User: The site I'm interested in includes the serine of an Asp-Ser-Leu motif, where carrier domains typically hold their phosphopantetheine arm. The target is a carrier domain-containing protein from Pseudomonadota, and the binder is an antibody Fv.

Target: MENETMKTIETLCALIQDNLLSQHQGAQLTVTPETALLEEGWLDSLTIMSIVTAVEQEFAIAFPENKIVAASFRTPAALWAVVEAGLAATV

Starting design: VH: QVQLQQSGPELVRPGASVKISCKASGYSLTSVQVNWVKQRPGQGLEWIGWILAFLDDEKYNEKFKGKATLTVDKSSSTAFMQLSSLTSEDSAVYFCATTKSPILVYWGQGTTVTVSS VL: DIVMTQAAFSNPVTLGTSASISCRSSKSLVKSDGNTALYWYLQRPGQSPQLLIYRGSNRYSGVPDRFSGSGSGTDFALRISRVEAEDVGVYYCGQTYERPLTFGTGTKLELK

Structure prediction before any mutation:
């Protein structure tokens, strides 16, 4: 099977969107790299940790605990910077 | 069905401080972004600021820096707003509101602060 | 700061007819992600504000479909078809385009 996880910001946006919509039934949201996740009130502690877990599984990285900070979660682009660093560090 | 319960009305003198509480049933306010909003008759709604204690994230409207201090007590899972150096301009109804998809969805009942000499 | 402008009163309406409440922002509320960072709230007498419309035109869960949001860039409207007695109150528009979050001063909807 040649299906591989695409390690792109678009994959991250879809992952975030799936997590948000599963927790907010009926909500209307399309997640892009510039979506204001914190400013528009989409995140709580459970959602943040769910996203961290999903990121670790999807991208096969260890999410650094010192990056569980507001700056990392303001937008998907900001979170992508953390993911990219993790991908570079894994080999 | 989330309900935010705020502390009761306050009658205070100029120059004093007041601390308003806000508590949710069924979840901790350390987990969500808590916003505070001021309402005076004819003035509409003014955003004071927010706190997301889980990420140590606090943002204030510049107009309220030095006036309002937002905290969340982890042991009681209760959000607080302290207003200092009160003047008649601080007489208002103050709301807590959670920002949990979408913004400002759940509102407390409001706390009336009356500053009178 | 982004100024949100509303008239203080709408024309009184008859039950079952339409109402429209206008809101204008001093700056375009369309963000780089295409989101329109405009929200509508209703405050009924003696109650806290409640969310009606988020991100320009999306009805919040449980809001009747007789409420609709529309508008472009800086000019926005909340339309209420078939006004009911429970729709009486003050309507606020608000923006999340940038901090500080700001609101209009509210438009009071009254019945004839």
């Amino acid at each position: 099977m040649e299906n591989e996880t695409m390690k792109t910001i678009e994959t991250l946006c879809a992952l975030i969107q799936d997590n948000l919509l599963s927790q907010h039934q009926g909500a209307q949201l399309t997640v892009t790299p510039e979506t204001a996740l914190l400013e528009e009130g989409w995140l709580d502690s459970l959602t943040i940790m769910s996203i961290v877990t999903a990121v670790e599984q999807e991208f096969a990285i260890a999410f650094p605990e010192n990056k569980i900070v507001a700056a990392s979660f303001r937008t998907p682009a900001a979170l992508w910077a953390v993911v990219e660093a993790g991908l570079a560090a894994t080999v | 069905q989330v309900q935010l319960q705020q502390s009761g009305p306050e009658l205070v003198r100029p120059g004093a401080s007041v601390k308003i509480s806000c508590k949710a049933s069924g979840y901790s306010l350390t987990s969500v972004q808590v916003n505070w909003v001021k309402q005076r008759p004819g003035q509409g709604l003014e955003w004071i600021g927010w706190i997301l204690a889980f990420l140590d994230d606090e943002k204030y409207n510049e107009k309220f820096k030095g006036k309002a201090t937002l905290t969340v007590d982890k042991s009681s899972s209760t959000a607080f707003m302290q207003l200092s150096s009160l003047t008649s301009e601080d007489s208002a109804v103050y709301f807590c509101a959670t920002t949990k998809s979408p913004i400002l969805v759940y509102w407390g009942q409001g706390t009336t602060v009356t500053v009178s000499s | 700061d982004i100024v949100m402008t509303q008239a203080a009163f709408s024309n009184p309406v008859t039950l079952g007819t339409s109402a429209s409440i206008s809101c204008r922002s001093s700056k375009s509320l369309v963000k780089s992600d295409g989101n329109t960072a405009l929200y509508w709230y209703l405050q009924r007498p003696g109650q806290s504000p409640q969310l009606l419309i988020y991100r320009g035109s999306n009805r919040y869960s449980g809001v009747p479909d007789r409420f609709s949001g529309s508008g472009s860039g800086t000019d926005f409207a909340l339309r209420i078809s078939r006004v009911e007695a429970e729709d009486v109150g003050v309507y606020y528009c608000g923006q999340t385009y940038e901090r500080p979050l700001t609101f209009g001063t509210g438009t009071k909807l009254e019945l004839k």

Model: That serine is S45, on a helix with I48 and M49. The Fv also covers the acidic pair E39 and E40, and loop residues including H24 and W42. All structures and outcomes here are computed, so read every binding effect as a prediction.

Binder residues are marked VH or VL, and unmarked residues are the target's. Numbering runs sequentially along each chain. Each design is compared with the template, the best design so far.

User: VH S31 hydrogen-bonds to S45, and VH K100 forms a salt bridge with D44. Does VH S31N+K100P represent an improvement in binding?

Model: No, predicted binding is about the same, so the template stays. VH N31 keeps the bonds to S45, while VH P100 trades the salt bridge for a backbone hydrogen bond to H24. Either the bridge matters little or the changes offset each other.

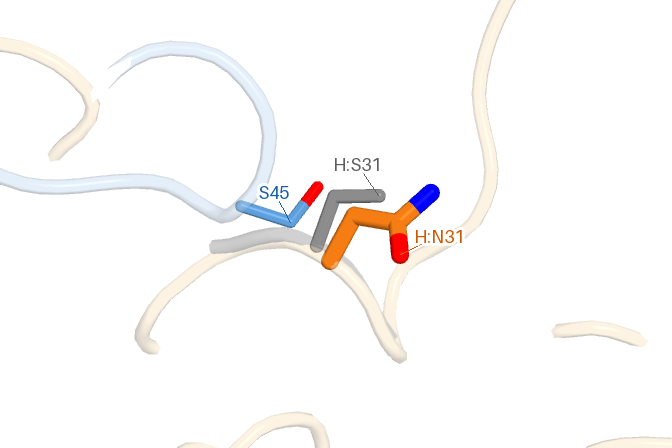
VH S31N beside S45, with the old side chain gray, the new one orange and target residues blue. In every panel, a dashed line is a polar contact in that particular model; the discussion ignores those that don't recur across predictions.

User: Tell me whether VH K100D, which reverses the charge facing D44, affects binding.

Model: It doesn't appear to in the predictions, and the template is unchanged. The aspartate loses the bridge and only grazes H24, which suggests that this charge pair is dispensable.

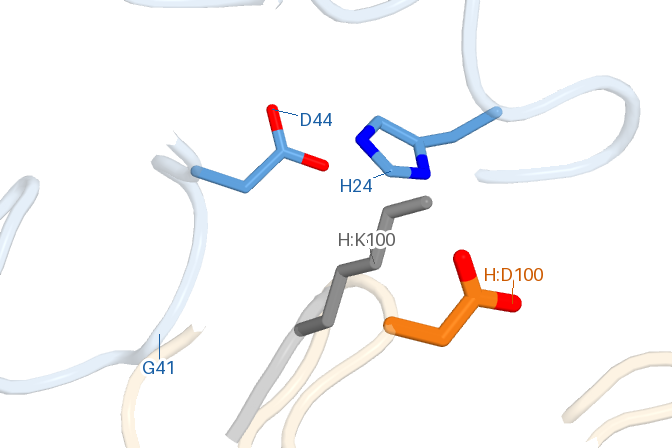
VH K100D with target H24, G41 and D44.

User: VL D33 rests against T32. I only have budget for variants that improve binding. Does VL D33N qualify?

Model: It doesn't; predicted binding goes down. The asparagine merely brushes L29, T30, T35 and E40. VL K31 replaces VL R55 as the salt-bridge partner of E40, VL N58 leaves Q28, and VH K100 loses its bridge to D44. Removing the charge may settle the Fv into a less favorable position.

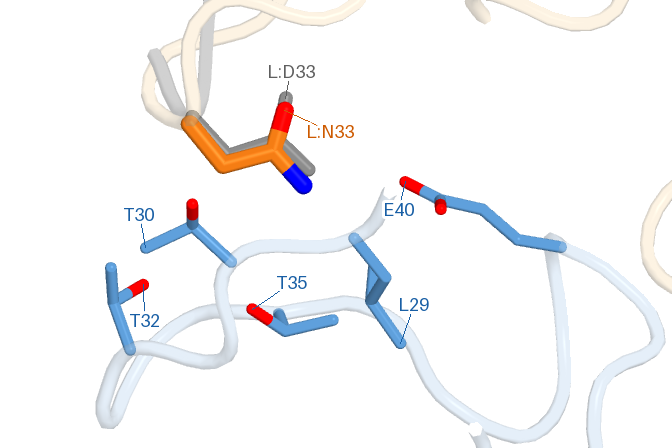
VL D33N, with the old binder laid onto the new pose, near target L29, T30, T32, T35 and E40.

User: VH F54 lies against S45, I48 and M49. Can VH F54G be regarded as beneficial for engaging the target?

Model: No, it is predicted to be severely detrimental. The Fv can no longer be placed reliably, so there are no new contacts to interpret. Glycine removes the ring covering a hydrophobic helix face and may also loosen CDR-H2.

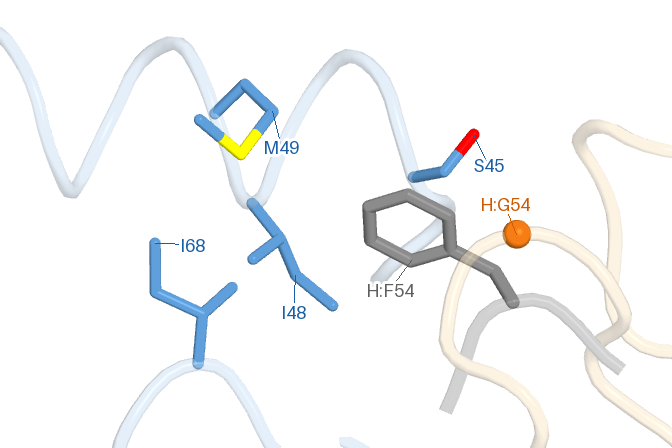
VH F54G with target S45, I48, M49 and I68.

User: VH P102 lightly touches E40 and W42, and VL N58 sits against Q28. Verdict on VH P102K + VL N58R?

Model: Strongly detrimental, by prediction, and the modelled complex is too uncertain to read. Two long, positive side chains may be hard to accommodate, but neither mutation can be blamed individually.

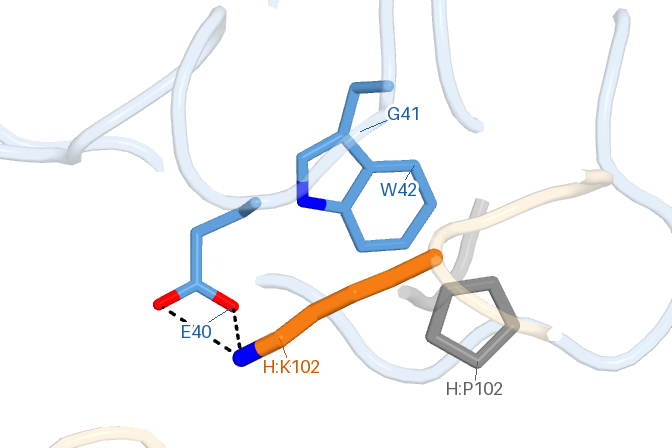
VH P102K with target E40, G41 and W42.

User: VH F54L keeps a hydrophobic residue where the ring meets S45, I48 and M49. Is that design an improvement?

Model: No, it is a large predicted regression, with no dependable binding geometry. Since both leucine and glycine fail, this patch probably needs the breadth and flat shape of the aromatic ring.

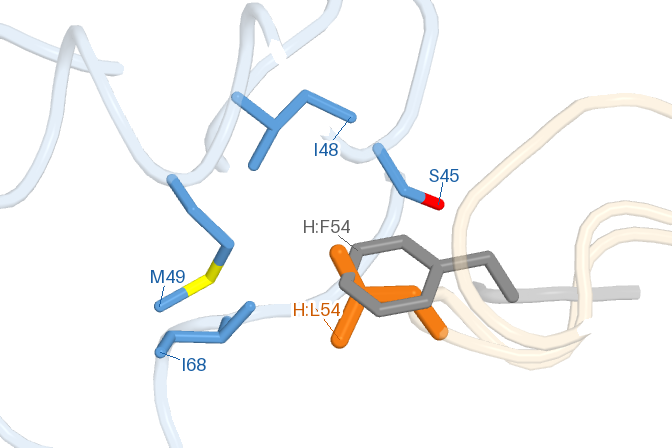
VH F54L with target S45, I48, M49 and I68.

User: VH S101 hydrogen-bonds to H24 and contacts both H24 and W42, while VL D33 touches T32. Tell me whether VH S101Y + VL D33F affects binding.

Model: It seems to: predicted binding weakens sharply. Yet VH Y101 lies against H24, A27 and W42 and makes a backbone hydrogen bond with G41, and VL F33 still meets T32. These contacts don't explain the loss, and either mutation could be responsible.

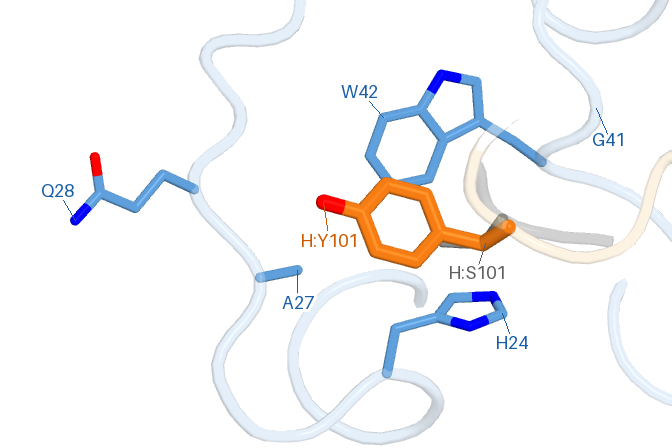
VH S101Y with target H24, A27, Q28, G41 and W42.

User: VH V32 only just reaches D44. Does VH V32R qualify for my budget?

Model: It doesn't; computed binding goes down. The arginine forms a salt bridge with D44, and VH T99 gains a hydrogen bond to the G41 backbone. However, VH K100 loses its own bridge to D44, and VH S31 loses one bond to S45. The new charge pair seems only to replace an existing one while disturbing its neighbor.

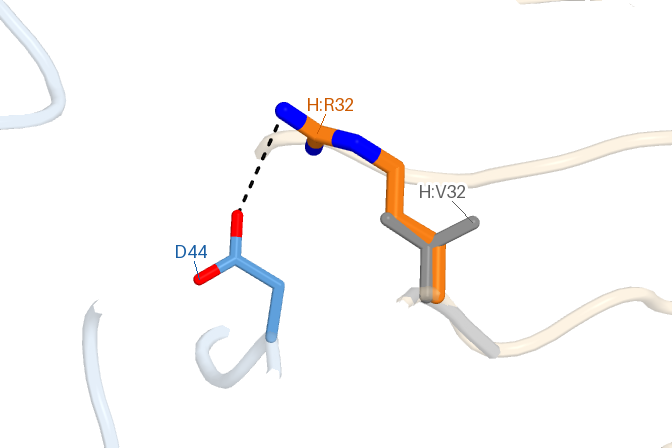
VH V32R with target D44.

User: VH D57 contacts A70 and forms a salt bridge with R74. Can VH D57A be regarded as beneficial?

Model: Yes, it is predicted to be beneficial, and this design becomes the template. The alanine scarcely touches L38 and A70, but its surroundings change. VH K59 leaves the like-charged R74 and pairs with E39, VH W50 reaches L38, and VH T99 bonds to the G41 backbone. The VH K100 bridge and the contact between VL D33 and T32 are lost. A small, neutral residue probably lets its neighbors find better partners.

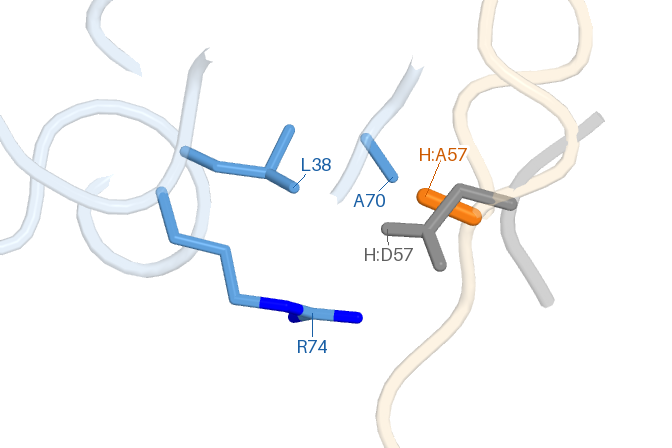
VH D57A with target L38, A70 and R74.

User: In this template, VH S101 hydrogen-bonds to H24 through both backbone and side chain and touches W42. VH P102 rests on E40 and W42. Verdict on VH S101G+P102A?

Model: Beneficial in the predictions, so both mutations join VH D57A in the template. VH G101 keeps the backbone bond to H24, while VH A102 sits against W42 and makes a backbone hydrogen bond with G41. Replacing proline frees a backbone NH, and smaller residues may let CDR-H3 fit more closely, though the credit belongs to the pair.

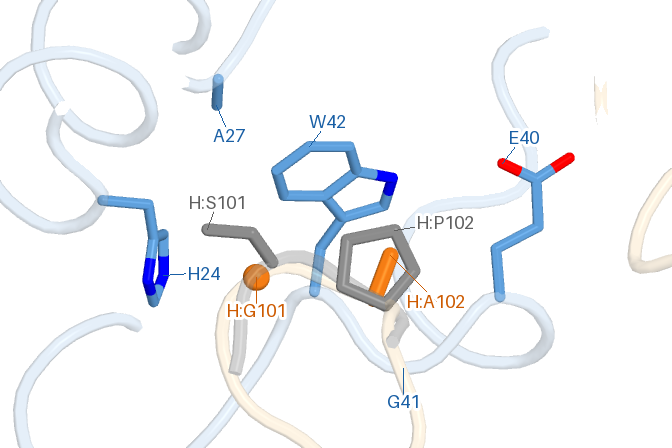
VH S101G+P102A with target H24, A27, E40, G41 and W42.

User: Given that VH A102 bonds to G41 and contacts W42, does VH A102L represent an improvement?

Model: No, a predicted regression. Leucine still meets W42, but the G41 bond disappears, as does a hydrogen bond from VL R99 to the E39 backbone. The extra bulk probably pushes the loop out of place.

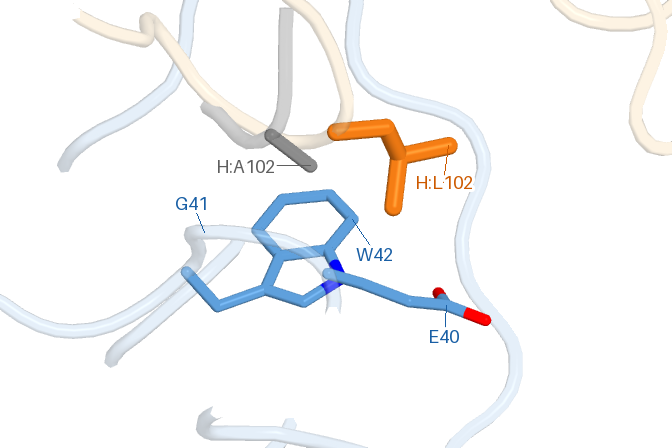
VH A102L with target E40, G41 and W42.

User: Tell me whether VH A102T, a smaller change at that same contact with G41 and W42, affects binding.

Model: It seems to: modelled binding weakens. Threonine touches E40 and W42 but lacks the backbone bond to G41. Even a short branched side chain appears to fit less well than a methyl group.

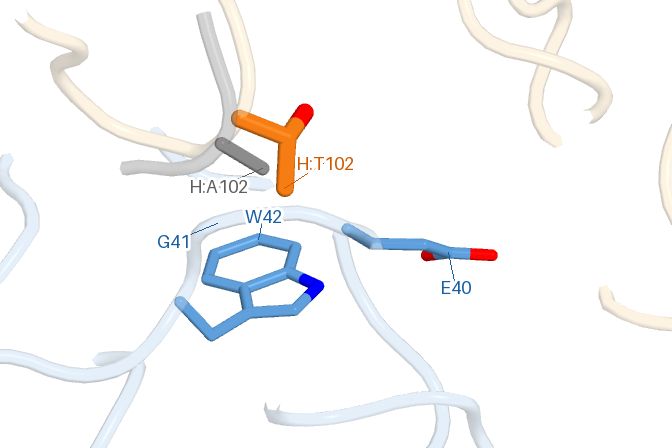
VH A102T with target E40, G41 and W42.

User: The VH G101 backbone bonds to H24, and VL R99 lies against E39 and bonds to its backbone. Does VH G101Y + VL R99Y earn a place in my budget?

Model: It doesn't; binding is expected to go down. Both tyrosines preserve those interactions, VH Y101 adds packing against H24 and Q25, and VH A57 meets L38. However, VH Q33 and VH T99 lose their hydrogen bonds to the backbones of L38 and G41. One or both rings may shift the Fv enough to break them.

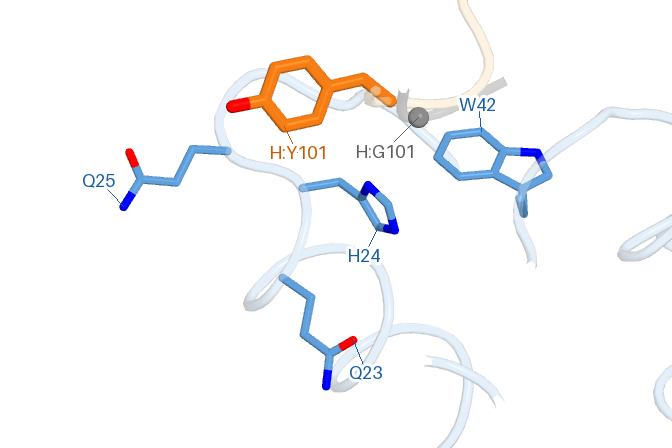
VH G101Y with target Q23, H24, Q25 and W42.

User: VH L55 nestles among I48, I68, V69 and A70. Can VH L55R be regarded as beneficial?

Model: No, it is predicted to be highly detrimental, and no trustworthy bound arrangement emerges. The likely cause is the cost of burying a charge among nonpolar side chains.

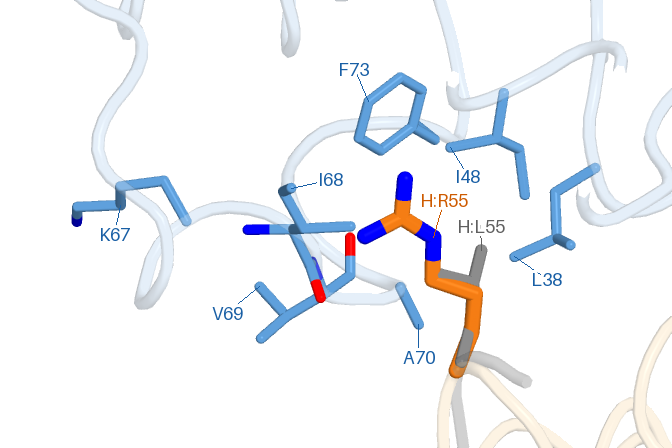
VH L55R, laid onto the earlier design's pose, with target residues including I48, I68, V69 and A70.

User: VH L52 makes only glancing contact with L38, L43 and I48. Verdict on VH L52F?

Model: Beneficial, as computed, and the mutation enters the template. Phenylalanine packs against all three residues and D44 as well. It appears to fill a largely hydrophobic space that leucine leaves partly empty.

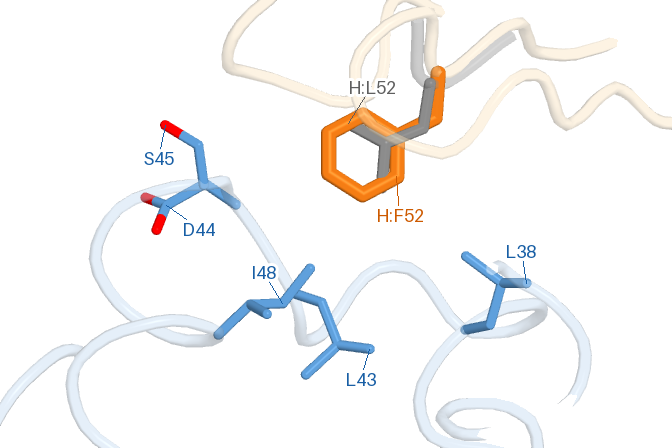
VH L52F with target L38, L43, D44, S45 and I48.

User: With VH F52 in place, VH A102 simply rests on W42. Is VH A102L an improvement on this template?

Model: No, it is again a predicted regression. Leucine loses W42 and only skims Q25, and VL D33 loses a contact with T30. Alanine is preferred here even without a G41 bond to protect, which points to side-chain size as the problem.

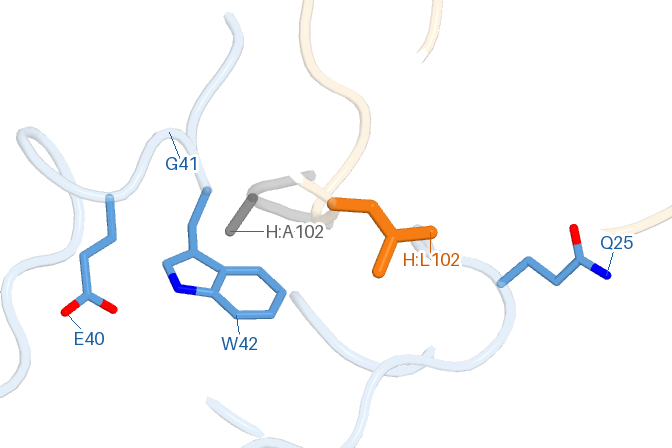
VH A102L with target Q25, E40, G41 and W42.

User: Which design is best overall?

Model: VH L52F+D57A+S101G+P102A, with VL unchanged. It is predicted to bind far better than the starting design, and its interface is modelled with confidence.

Final design: VH: QVQLQQSGPELVRPGASVKISCKASGYSLTSVQVNWVKQRPGQGLEWIGWIFAFLDAEKYNEKFKGKATLTVDKSSSTAFMQLSSLTSEDSAVYFCATTKGAILVYWGQGTTVTVSS VL: DIVMTQAAFSNPVTLGTSASISCRSSKSLVKSDGNTALYWYLQRPGQSPQLLIYRGSNRYSGVPDRFSGSGSGTDFALRISRVEAEDVGVYYCGQTYERPLTFGTGTKLELK

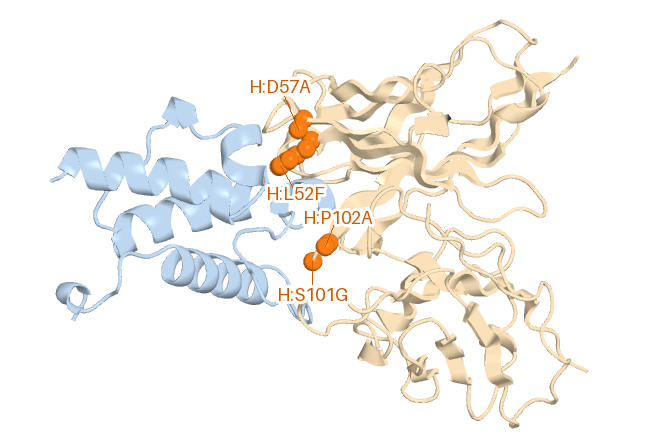
The whole final complex, with the target pale blue, the binder pale orange and side chains that differ from the start as orange spheres.

User: What does this target want from a binder?

Model: The predictions favor a hydrophobic CDR-H2 surface around I48. That means phenylalanine at VH 52 reaching L38 and L43, phenylalanine at VH 54 over S45 and M49, and leucine at VH 55 against I68, V69 and A70. Nearby, a small neutral residue at VH 57 seems to help VH W50 meet L38 and VH K59 pair with E39.

In CDR-H3, they favor small residues beside H24 and W42, with glycine at VH 101 and alanine at VH 102. Hydrogen bonds to the target's backbone complete the modelled interface, coming from VH S31, VH Q33, VH T99, VL Y54, VL R55 and VL R99, alongside a salt bridge from VL K31 to E40.

The predictions argue against removing the ring at VH 54, putting arginine at VH 55 or VH 32, enlarging VH A102, or replacing VL D33 with asparagine. Tyrosine at VH 101 is also suspect, though it appears only alongside other mutations. Salt bridges to D44 and R74 look dispensable, so fit and backbone hydrogen bonding seem better guides here than adding charge pairs.